An antibody Fv against a YCII-related domain

The target is a YCII-related domain-containing protein from Microbacteriaceae.

Target sequence: MAEIFTVEYSYPTDTTLQDEHRPAHLAYLRERLEQGELLVSGPRGEHEAPGGLLIYKVEDRASIDNIVDNDPFVVNNVVVHKRVHNWRPIVGPASSAFAD

Starting Fv: VH: EVQLLESGGGLVQPGGSLRLSCAASGFTFSSFLMAWVRQAPGKGLEWVSRIGKNRGYIHYADSVKGRFTISRDNSKNTLYLQMNSLRAEDTAVYYCAGYSLRLRRRLGGTTYDVRDHWGQGTLVTVSS VL: DIQMTQSPSSLSASVGDRVTITCRASQSIYDFLAWYQQKPGKAPKLLIYKASSLHTGVPSRFSGSGSGTEFSLTISGLQPDDFATYYCQQTFGEQRTFGQGTKVEIK

Predicted starting complex, target first:
């Protein structure tokens, strides 16, 4: 049974490396969307510390660890810190969107 | 045994329409990205269209955009290509293809679970 | 749209030879490139994905290299089963364009 994982990235304030690898990162995320693994992704707001939130639906923890380890932002050291959690969306009208 | 079996090809006049079908068996069809790839006689491969496993993320080659429609029915394990306003340059063998590139850690250390399946093709001839 | 140019269009080689086929993209596609083999009357078969990763069951004499705009497929120690047409395909863009193909023929 597939589980939902949240992935949080932190980026440096200097965007040079992020800008260089953003096209590869977006292409990688498109592949994950097409494979039904990535559900939603977006950067934190402009007033927050630089970073992003990605939500995946995958088989297990090993699957999400492999996805994160192969992200161009991780491979190319754009991500300076990352956190991965199993997440259960239970309350709110949007929670059912993650069930399918 | 994995099978992809295309059907619906044939001879059609310019401006005509055909609907291609691709019946899948021996694998979990709903877990695969699906595509149509064509090859004109004596020519190279041309990617035509693809569709994500949840019937989203649809893309077309510029040469067919607006004339062809890809779709899938996961309950019937079938991929479709509706071809309208056919032209002589659409003459080709049309292959159904399925592709899965999943990032998994498996016993033995591989980071990818890659599957690649192709049908035998169906010939479409557009001629006056 | 991303154009893929293969060279050469064809080559002749003997069993045991080392052959190299190149593929050039019209813009950077990073490592989002696959290589396919096709024999006459047959569907294509995946050899290499992500520029250099060998698909399961493909012999180790096949190798892929490159990134950005320039890529190579190398066959070290050509075997009779390897006489075929080879295609690169970019998987970076929304359209997944193929190169025009390279025919490898027996000398």
């Amino acid at each position: 049974m597939a589980e939902i994982f949240t992935v949080e990235y932190s980026y440096p304030t200097d965007t040079t490396l992020q800008d260089e690898h953003r096209p590869a990162h977006l292409a990688y995320l498109r592949e994950r969307l097409e494979q039904g693994e990535l559900l939603v992704s977006g950067p934190r707001g402009e007033h927050e510390a630089p970073g992003g939130l990605l939500i995946y639906k995958v088989e297990d923890r090993a699957s999400i660890d492999n996805i994160v380890d192969n992200d161009p932002f991780v491979v190319n050291n754009v991500v300076v810190h990352k956190r991965v959690h199993n997440w259960r969306p239970i309350v709110g009208p949007a929670s059912s969107a993650f069930a399918d | 045994e994995v099978q992809l079996l295309e059907s619906g090809g044939g001879l059609v006049q310019p401006g005509g329409s055909l609907r291609l079908s691709c019946a899948a068996s021996g694998f979990t069809f709903s877990s695969f990205l699906m595509a149509w790839v064509r090859q004109a006689p004596g020519k190279g491969l041309e990617w035509v269209s693809r569709i994500g496993k949840n019937r989203g993320y649809i893309h077309y080659a510029d040469s067919v955009k607006g004339r062809f429609t890809i779709s899938r029915d996961n309950s019937k394990n079938t991929l479709y290509l509706q071809m309208n306003s056919l032209r002589a340059e659409d003459t080709a063998v049309y292959y159904c293809a399925g592709y899965s590139l999943r990032l998994r850690r498996r016993l033995g250390g591989t980071t990818y679970d890659v599957r690649d399946h192709w049908g035998q093709g169906t010939l479409v001839t557009v001629s006056s | 749209d991303i154009q893929m140019t293969q060279s050469p269009s064809s080559l002749s080689a003997s069993v045991g030879d080392r052959v190299t086929i190149t593929c050039r993209a019209s813009q950077s596609i990073y490592d989002f490139l696959a290589w396919y083999q096709q024999k006459p009357g047959k569907a294509p078969k995946l050899l290499i994905y992500k520029a250099s990763s060998l698909h399961t069951g493909v012999p180790s004499r096949f190798s892929g290299s490159g990134s950005g705009t320039e890529f190579s497929l190398t066959i070290s120690g050509l075997q009779p089963d390897d006489f075929a047409t080879y295609y690169c395909q970019q998987t970076f863009g929304e359209q997944r364009t193929f190169g025009q193909g390279t025919k490898v023929e027996i000398k």

The site comprises helical residues between Glu20 and Gln35 and between Ala62 and Asn70, plus the loop residues Gly36, Glu37, Glu59 and Asp60. Binder residues are marked VH or VL and numbered sequentially along each chain; unmarked residues belong to the target. All structures and outcomes here are computed, not measured. Each variant is made from, and compared with, the working design, the best so far.

1. The first variant combines VH T111V and VL F92S. VH Thr111 grazes Asn66, while VL Phe92 lies against Pro23 and Ala27 and hydrogen-bonds to Arg30 through its backbone. The variant ranks far worse and yields no reliable pose. Serine probably cannot cover the nonpolar patch as a ring does, although the two substitutions are not separated.

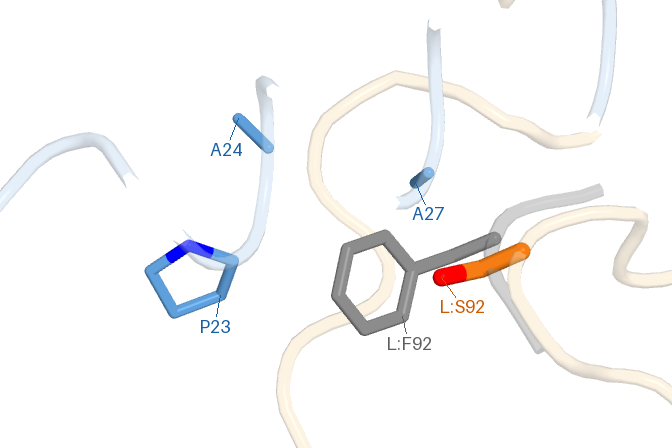
VL F92S beside Pro23, Ala24 and Ala27, with the old side chain gray, the new one orange and target residues blue. Only one of the repeated predictions is pictured each time, with dashes for its possible hydrogen bonds; some don't hold up in repeat predictions, and the text doesn't count them.

2. VL Y30D and VL F92Y alter both residues over Pro23. VL Tyr30 also covers Ala24 and hydrogen-bonds to the Glu20 backbone. Predicted affinity decreases sharply, and the complex cannot be modelled with confidence. A carboxylate near Glu20 and an extra hydroxyl at a nonpolar patch are both plausible liabilities.

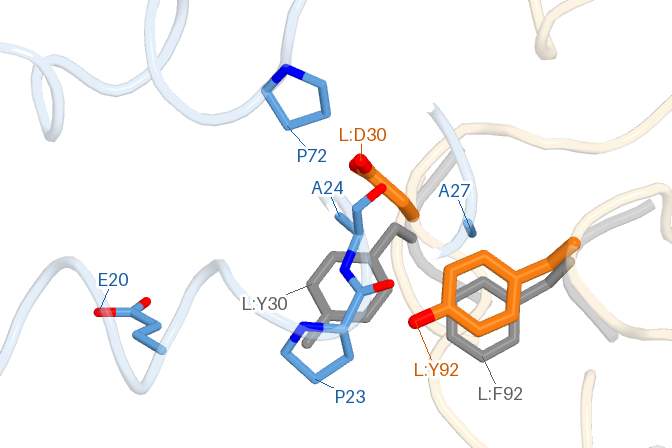
VL Y30D and VL F92Y near Glu20, Pro23, Ala24 and Ala27, overlaid on the earlier pose.

3. VH R102L and VH Y112E both lie in CDR-H3. VH Arg102 forms a salt bridge with Glu37, and VH Tyr112 has no lasting target contact. The pair is predicted to be helpful and enters the working design. The leucine makes no stable contact, the glutamate just reaches Asn70, and VH Lys53 gains a backbone hydrogen bond with Glu34. Several other contacts lapse, leaving the gain unexplained, but the Glu37 salt bridge appears dispensable.

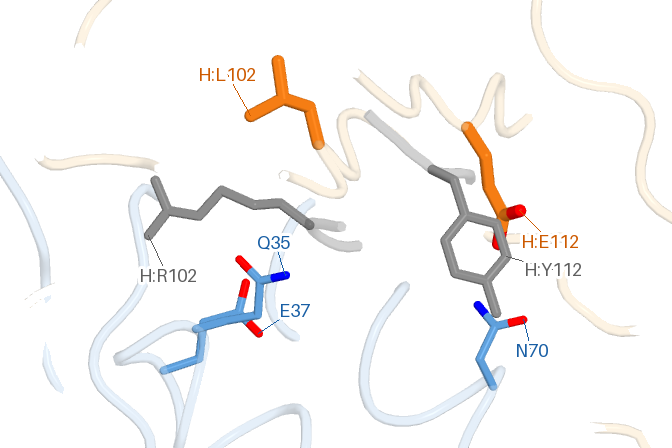
VH R102L and VH Y112E with Gln35, Glu37 and Asn70.

4. VH Y57G removes a CDR-H2 ring that rests on Glu34, and VH R106Y replaces an arginine with no regular target contact. This variant is a much poorer predicted binder, with no dependable pose. Glycine leaves nothing to lie against Glu34 and may loosen the loop, though either substitution could be responsible.

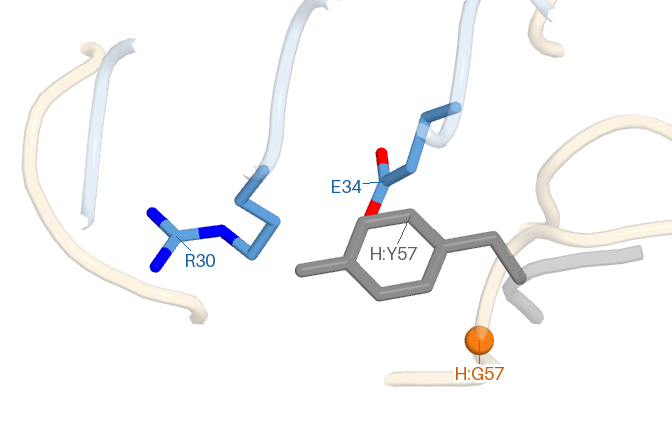
VH Y57G with Arg30 and Glu34.

5. VL Y30V and VL F92Y revisit the aromatic pair covering Pro23, Ala24 and Ala27. The result ranks far worse, again without a credible pose. Since valine is uncharged, repulsion cannot explain both this variant and variant 2. Their shared features, loss of the VL Tyr30 ring and a hydroxyl added at VL 92, are likelier causes.

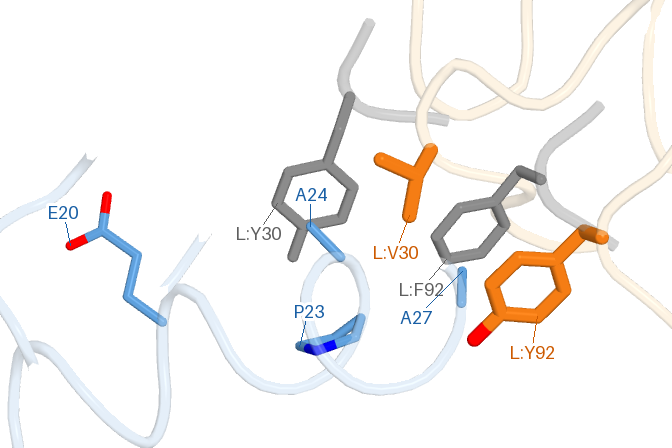
VL Y30V and VL F92Y with Glu20, Pro23, Ala24 and Ala27.

6. VH E112K reverses the charge of a residue that brushes Asn70, and VH V114P replaces one that has no consistent target contact. Predicted affinity increases greatly, and both substitutions are carried forward. Neither new residue holds a contact, but VH Leu101 now lies against Glu31 and forms backbone hydrogen bonds with Arg32 and Gln35. The effect therefore seems indirect: proline may stiffen CDR-H3 in a suitable shape, and lysine may suit this acidic target better than glutamate.

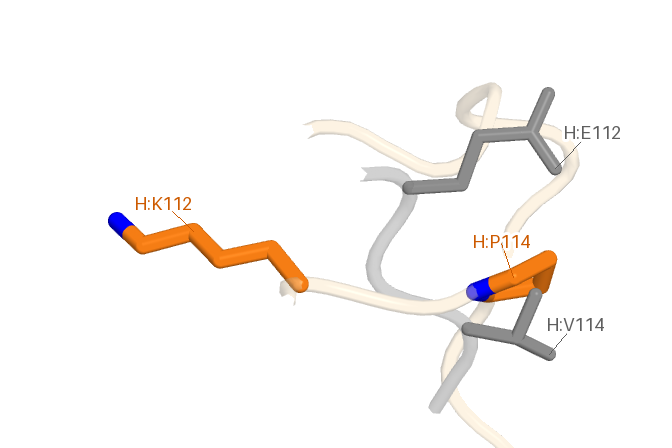
VH E112K and VH V114P, with the old binder overlaid on the new pose and no target residue near enough to draw.

7. VH R105D replaces an arginine that pairs with Asp60 and hydrogen-bonds to Ser63, while VL Y30G removes the ring over Pro23 and Ala24. The variant ranks worse. The aspartate only skims Asn66, and the glycine holds no contact. New salt bridges, from VL Lys50 to Glu31 and VL Arg96 to Glu34, apparently do not make up the loss. A pose survives without VL Tyr30, hinting that VL F92Y contributed in variants 2 and 5.

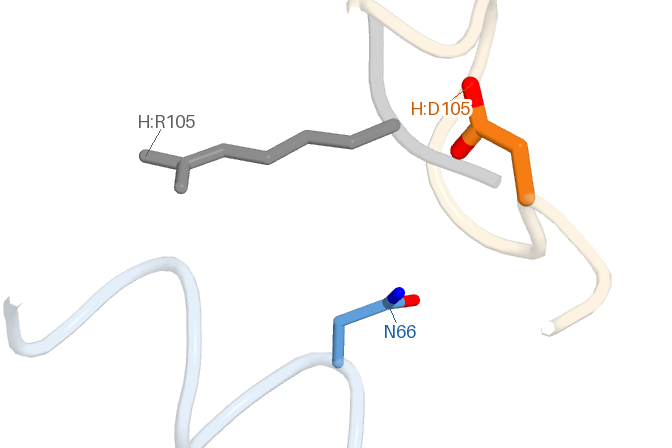
VH R105D near Asn66, with the old binder overlaid on the new pose.

8. VH S31Y enlarges a residue at the edge of Gln35. VH L101I changes the leucine that lies on Glu31 and Gln35 and bonds through its backbone to Arg32 and Gln35. The pair is predicted to be very harmful. The tyrosine adds no real contact, and the isoleucine only grazes its neighbours, without the hydrogen bonds. Branching next to the backbone may prevent a close approach. The VH Arg104 backbone bond to Asn66 and the VH Arg105 salt bridge to Asp60 also disappear.

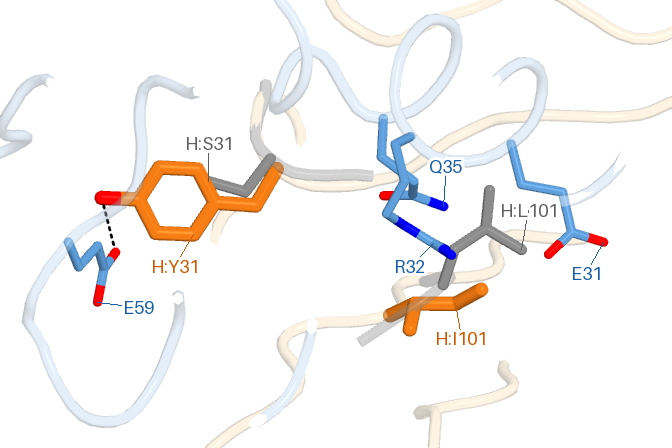
VH L101I and VH S31Y with Glu31, Arg32, Gln35 and Glu59, the old binder overlaid on the new pose.

9. VH L33F alters a leucine resting on Glu34, and VL F32M alters a ring that spans Ala24, Ala27, Tyr28 and Glu31. A far poorer predicted binder results. The new phenylalanine touches both Glu34 and Gln35, but the methionine keeps only Ala27. A flexible chain seems a weak replacement for a flat ring on this helix face, although the VH substitution may share the cost.

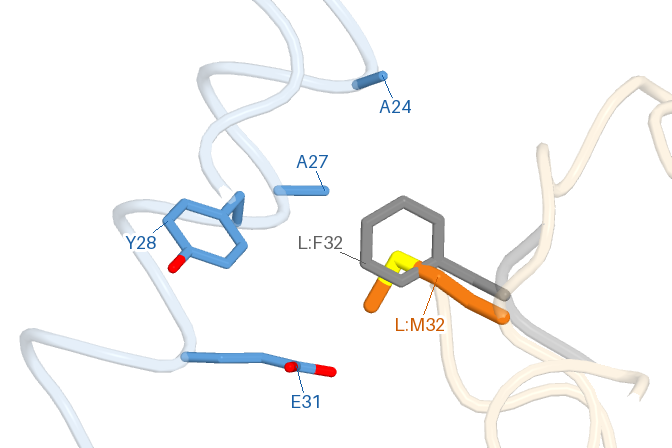
VL F32M with Ala24, Ala27, Tyr28 and Glu31.

10. VH Y57L replaces the ring on the target's Leu33 and Glu34, and VL G93D adds a side chain where glycine lightly touches Arg30. The variant ranks much worse. The leucine keeps both contacts, and the aspartate forms no salt bridge with Arg30. These local contacts explain little, but farther away CDR-H3 loses its bonds to Asn66 and Asp60.

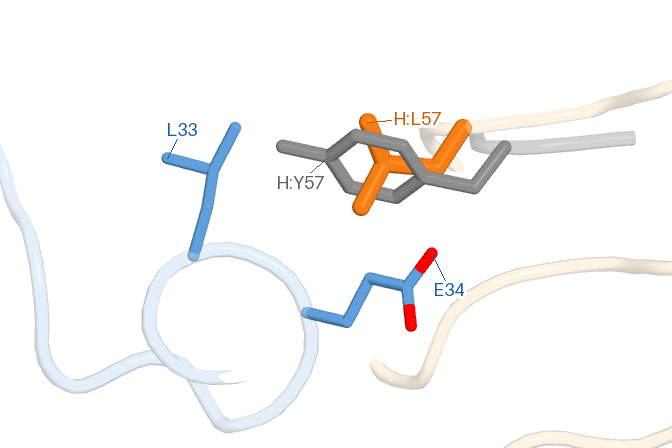
VH Y57L with the target's Leu33 and Glu34.

11. VH L101S and VH L103D make two CDR-H3 leucines polar. The first sits on Glu31 and Gln35, the second among Tyr28, Arg32, Ile67 and Asn70. Predicted affinity decreases steeply. The serine still touches Glu31 and hydrogen-bonds to Arg32, but the aspartate disengages. The partly hydrophobic surface between the helices probably cannot repay the cost of stripping water from a carboxylate.

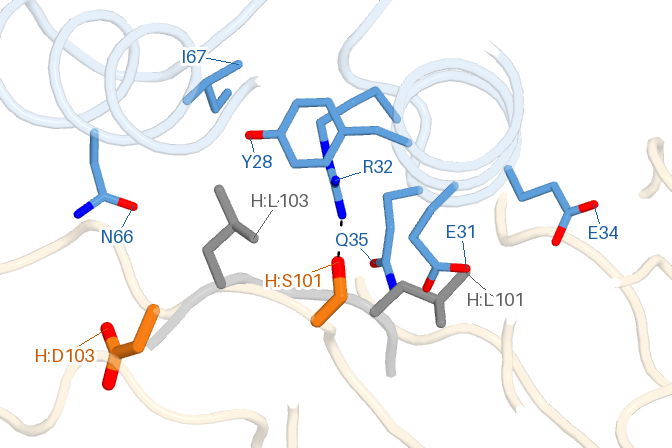
VH L101S and VH L103D with Tyr28, Glu31, Arg32, Gln35 and Ile67.

12. VH L33S shortens the leucine on Glu34, while VL Y30W enlarges the residue that covers Pro23 and Ala24 and bonds to Glu20. Together they are predicted to be strongly harmful. The serine keeps Glu34 and gains a hydrogen bond to Gln35; the tryptophan keeps the packing but loses the Glu20 bond. That missing hydroxyl may matter, as may the loss of CDR-H3 bonds to Asp60, Ser63 and Asn66.

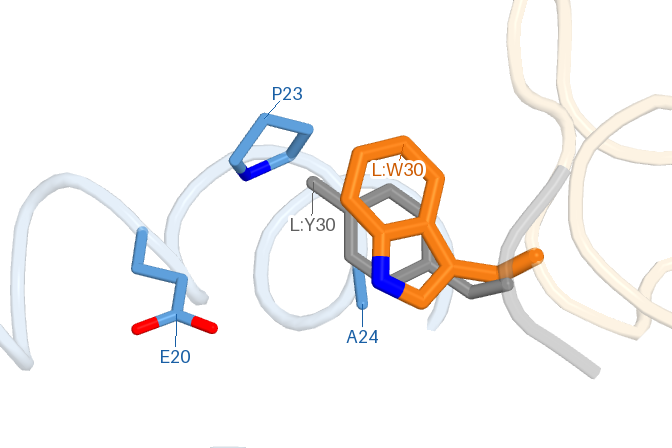
VL Y30W with Glu20, Pro23 and Ala24.

13. VH Y57R changes the ring on the target's Leu33 and Glu34, and VH L101Q changes the leucine on Glu31 and Gln35. This combination ranks far below the working design. The arginine retains the packing without forming a salt bridge, while the glutamine merely brushes Gln35 and lacks both backbone hydrogen bonds. Leucine's shape and nonpolar surface may be what seats this part of the loop.

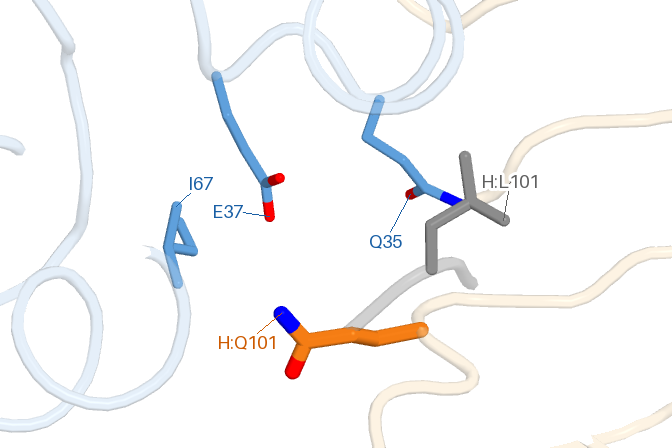
VH L101Q with Gln35, Glu37 and Ile67, the old binder overlaid on the new pose.

14. VH L33I rebranches the residue on Glu34, and VH L103S shrinks the one between Tyr28, Arg32, Ile67 and Asn70. The variant is a much poorer predicted binder. Its pose shifts, with the isoleucine on Glu34 and Gln35 and the serine only faintly touching Glu59 and Ser63. As in variant 11, the likely cost is a lost hydrophobic anchor.

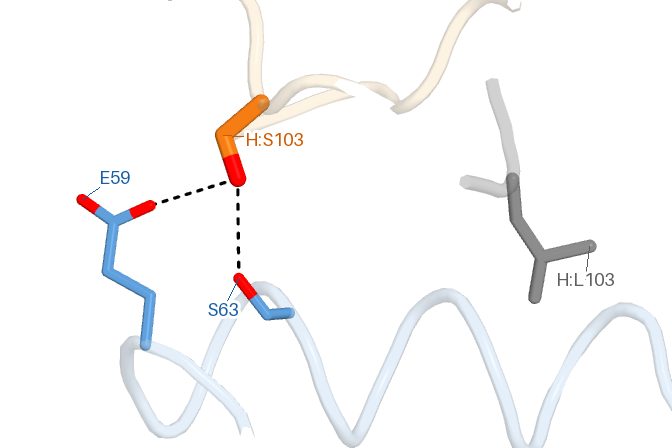
VH L103S with Glu59 and Ser63, the old binder overlaid on the new pose.

15. VH L101Y and VH L103Y put rings in place of the leucines on Glu31 and Gln35 and around Tyr28 and Ile67. Predicted affinity decreases. The pose moves, leaving VH Tyr101 on Gln35 alone and VH Tyr103 on Ile67 alone. The rings appear to preserve some nonpolar contact but to be too bulky for the leucines' places.

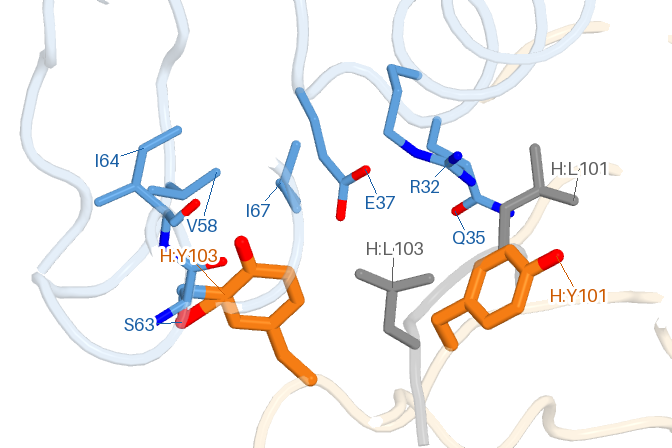
VH L101Y and VH L103Y with Arg32, Gln35, Glu37 and Ile67, the old binder overlaid on the new pose.

The best design overall is variant 6, which differs from the start by VH R102L, VH Y112K and VH V114P. It ranks far better than the starting Fv, and its interface is predicted with confidence.

Final Fv: VH: EVQLLESGGGLVQPGGSLRLSCAASGFTFSSFLMAWVRQAPGKGLEWVSRIGKNRGYIHYADSVKGRFTISRDNSKNTLYLQMNSLRAEDTAVYYCAGYSLLLRRRLGGTTKDPRDHWGQGTLVTVSS VL: DIQMTQSPSSLSASVGDRVTITCRASQSIYDFLAWYQQKPGKAPKLLIYKASSLHTGVPSRFSGSGSGTEFSLTISGLQPDDFATYYCQQTFGEQRTFGQGTKVEIK

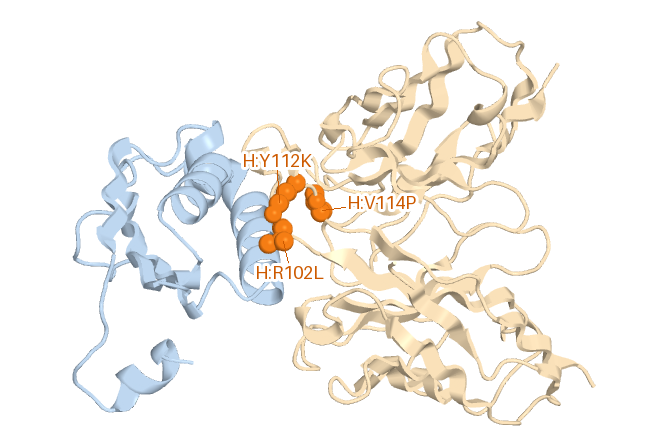
The final complex, with the target pale blue, the binder pale orange and side chains that differ from the start as orange spheres.

The predictions favor a binder that lays aromatic rings along the first helix of the site: VL Tyr30 on Pro23 and Ala24 with a bond to Glu20, VL Phe32 across Ala24 to Glu31, and VL Phe92 on Pro23 and Ala27. At the helix end, they favor keeping VH Leu33 and VH Tyr57 against Glu34, alongside the salt bridge from VH Arg50 and the VH Lys53 bond to Gln35.

In CDR-H3, the preferred side chains are leucines at VH 101 and VH 102 against Gln35, another at VH 103 between Tyr28 and Ile67, and arginine at VH 105 facing Asp60. The VH Arg104 backbone bonds to Asn66, and VH Lys112 with VH Pro114 appears to support the loop indirectly.

The predictions argue against polar, beta-branched or aromatic replacements at VH 101, small polar or bulky ones at VH 103, aspartate at VH 105, and changes to the three VL rings. Because every substitution comes paired with another, these preferences for single positions remain inferences.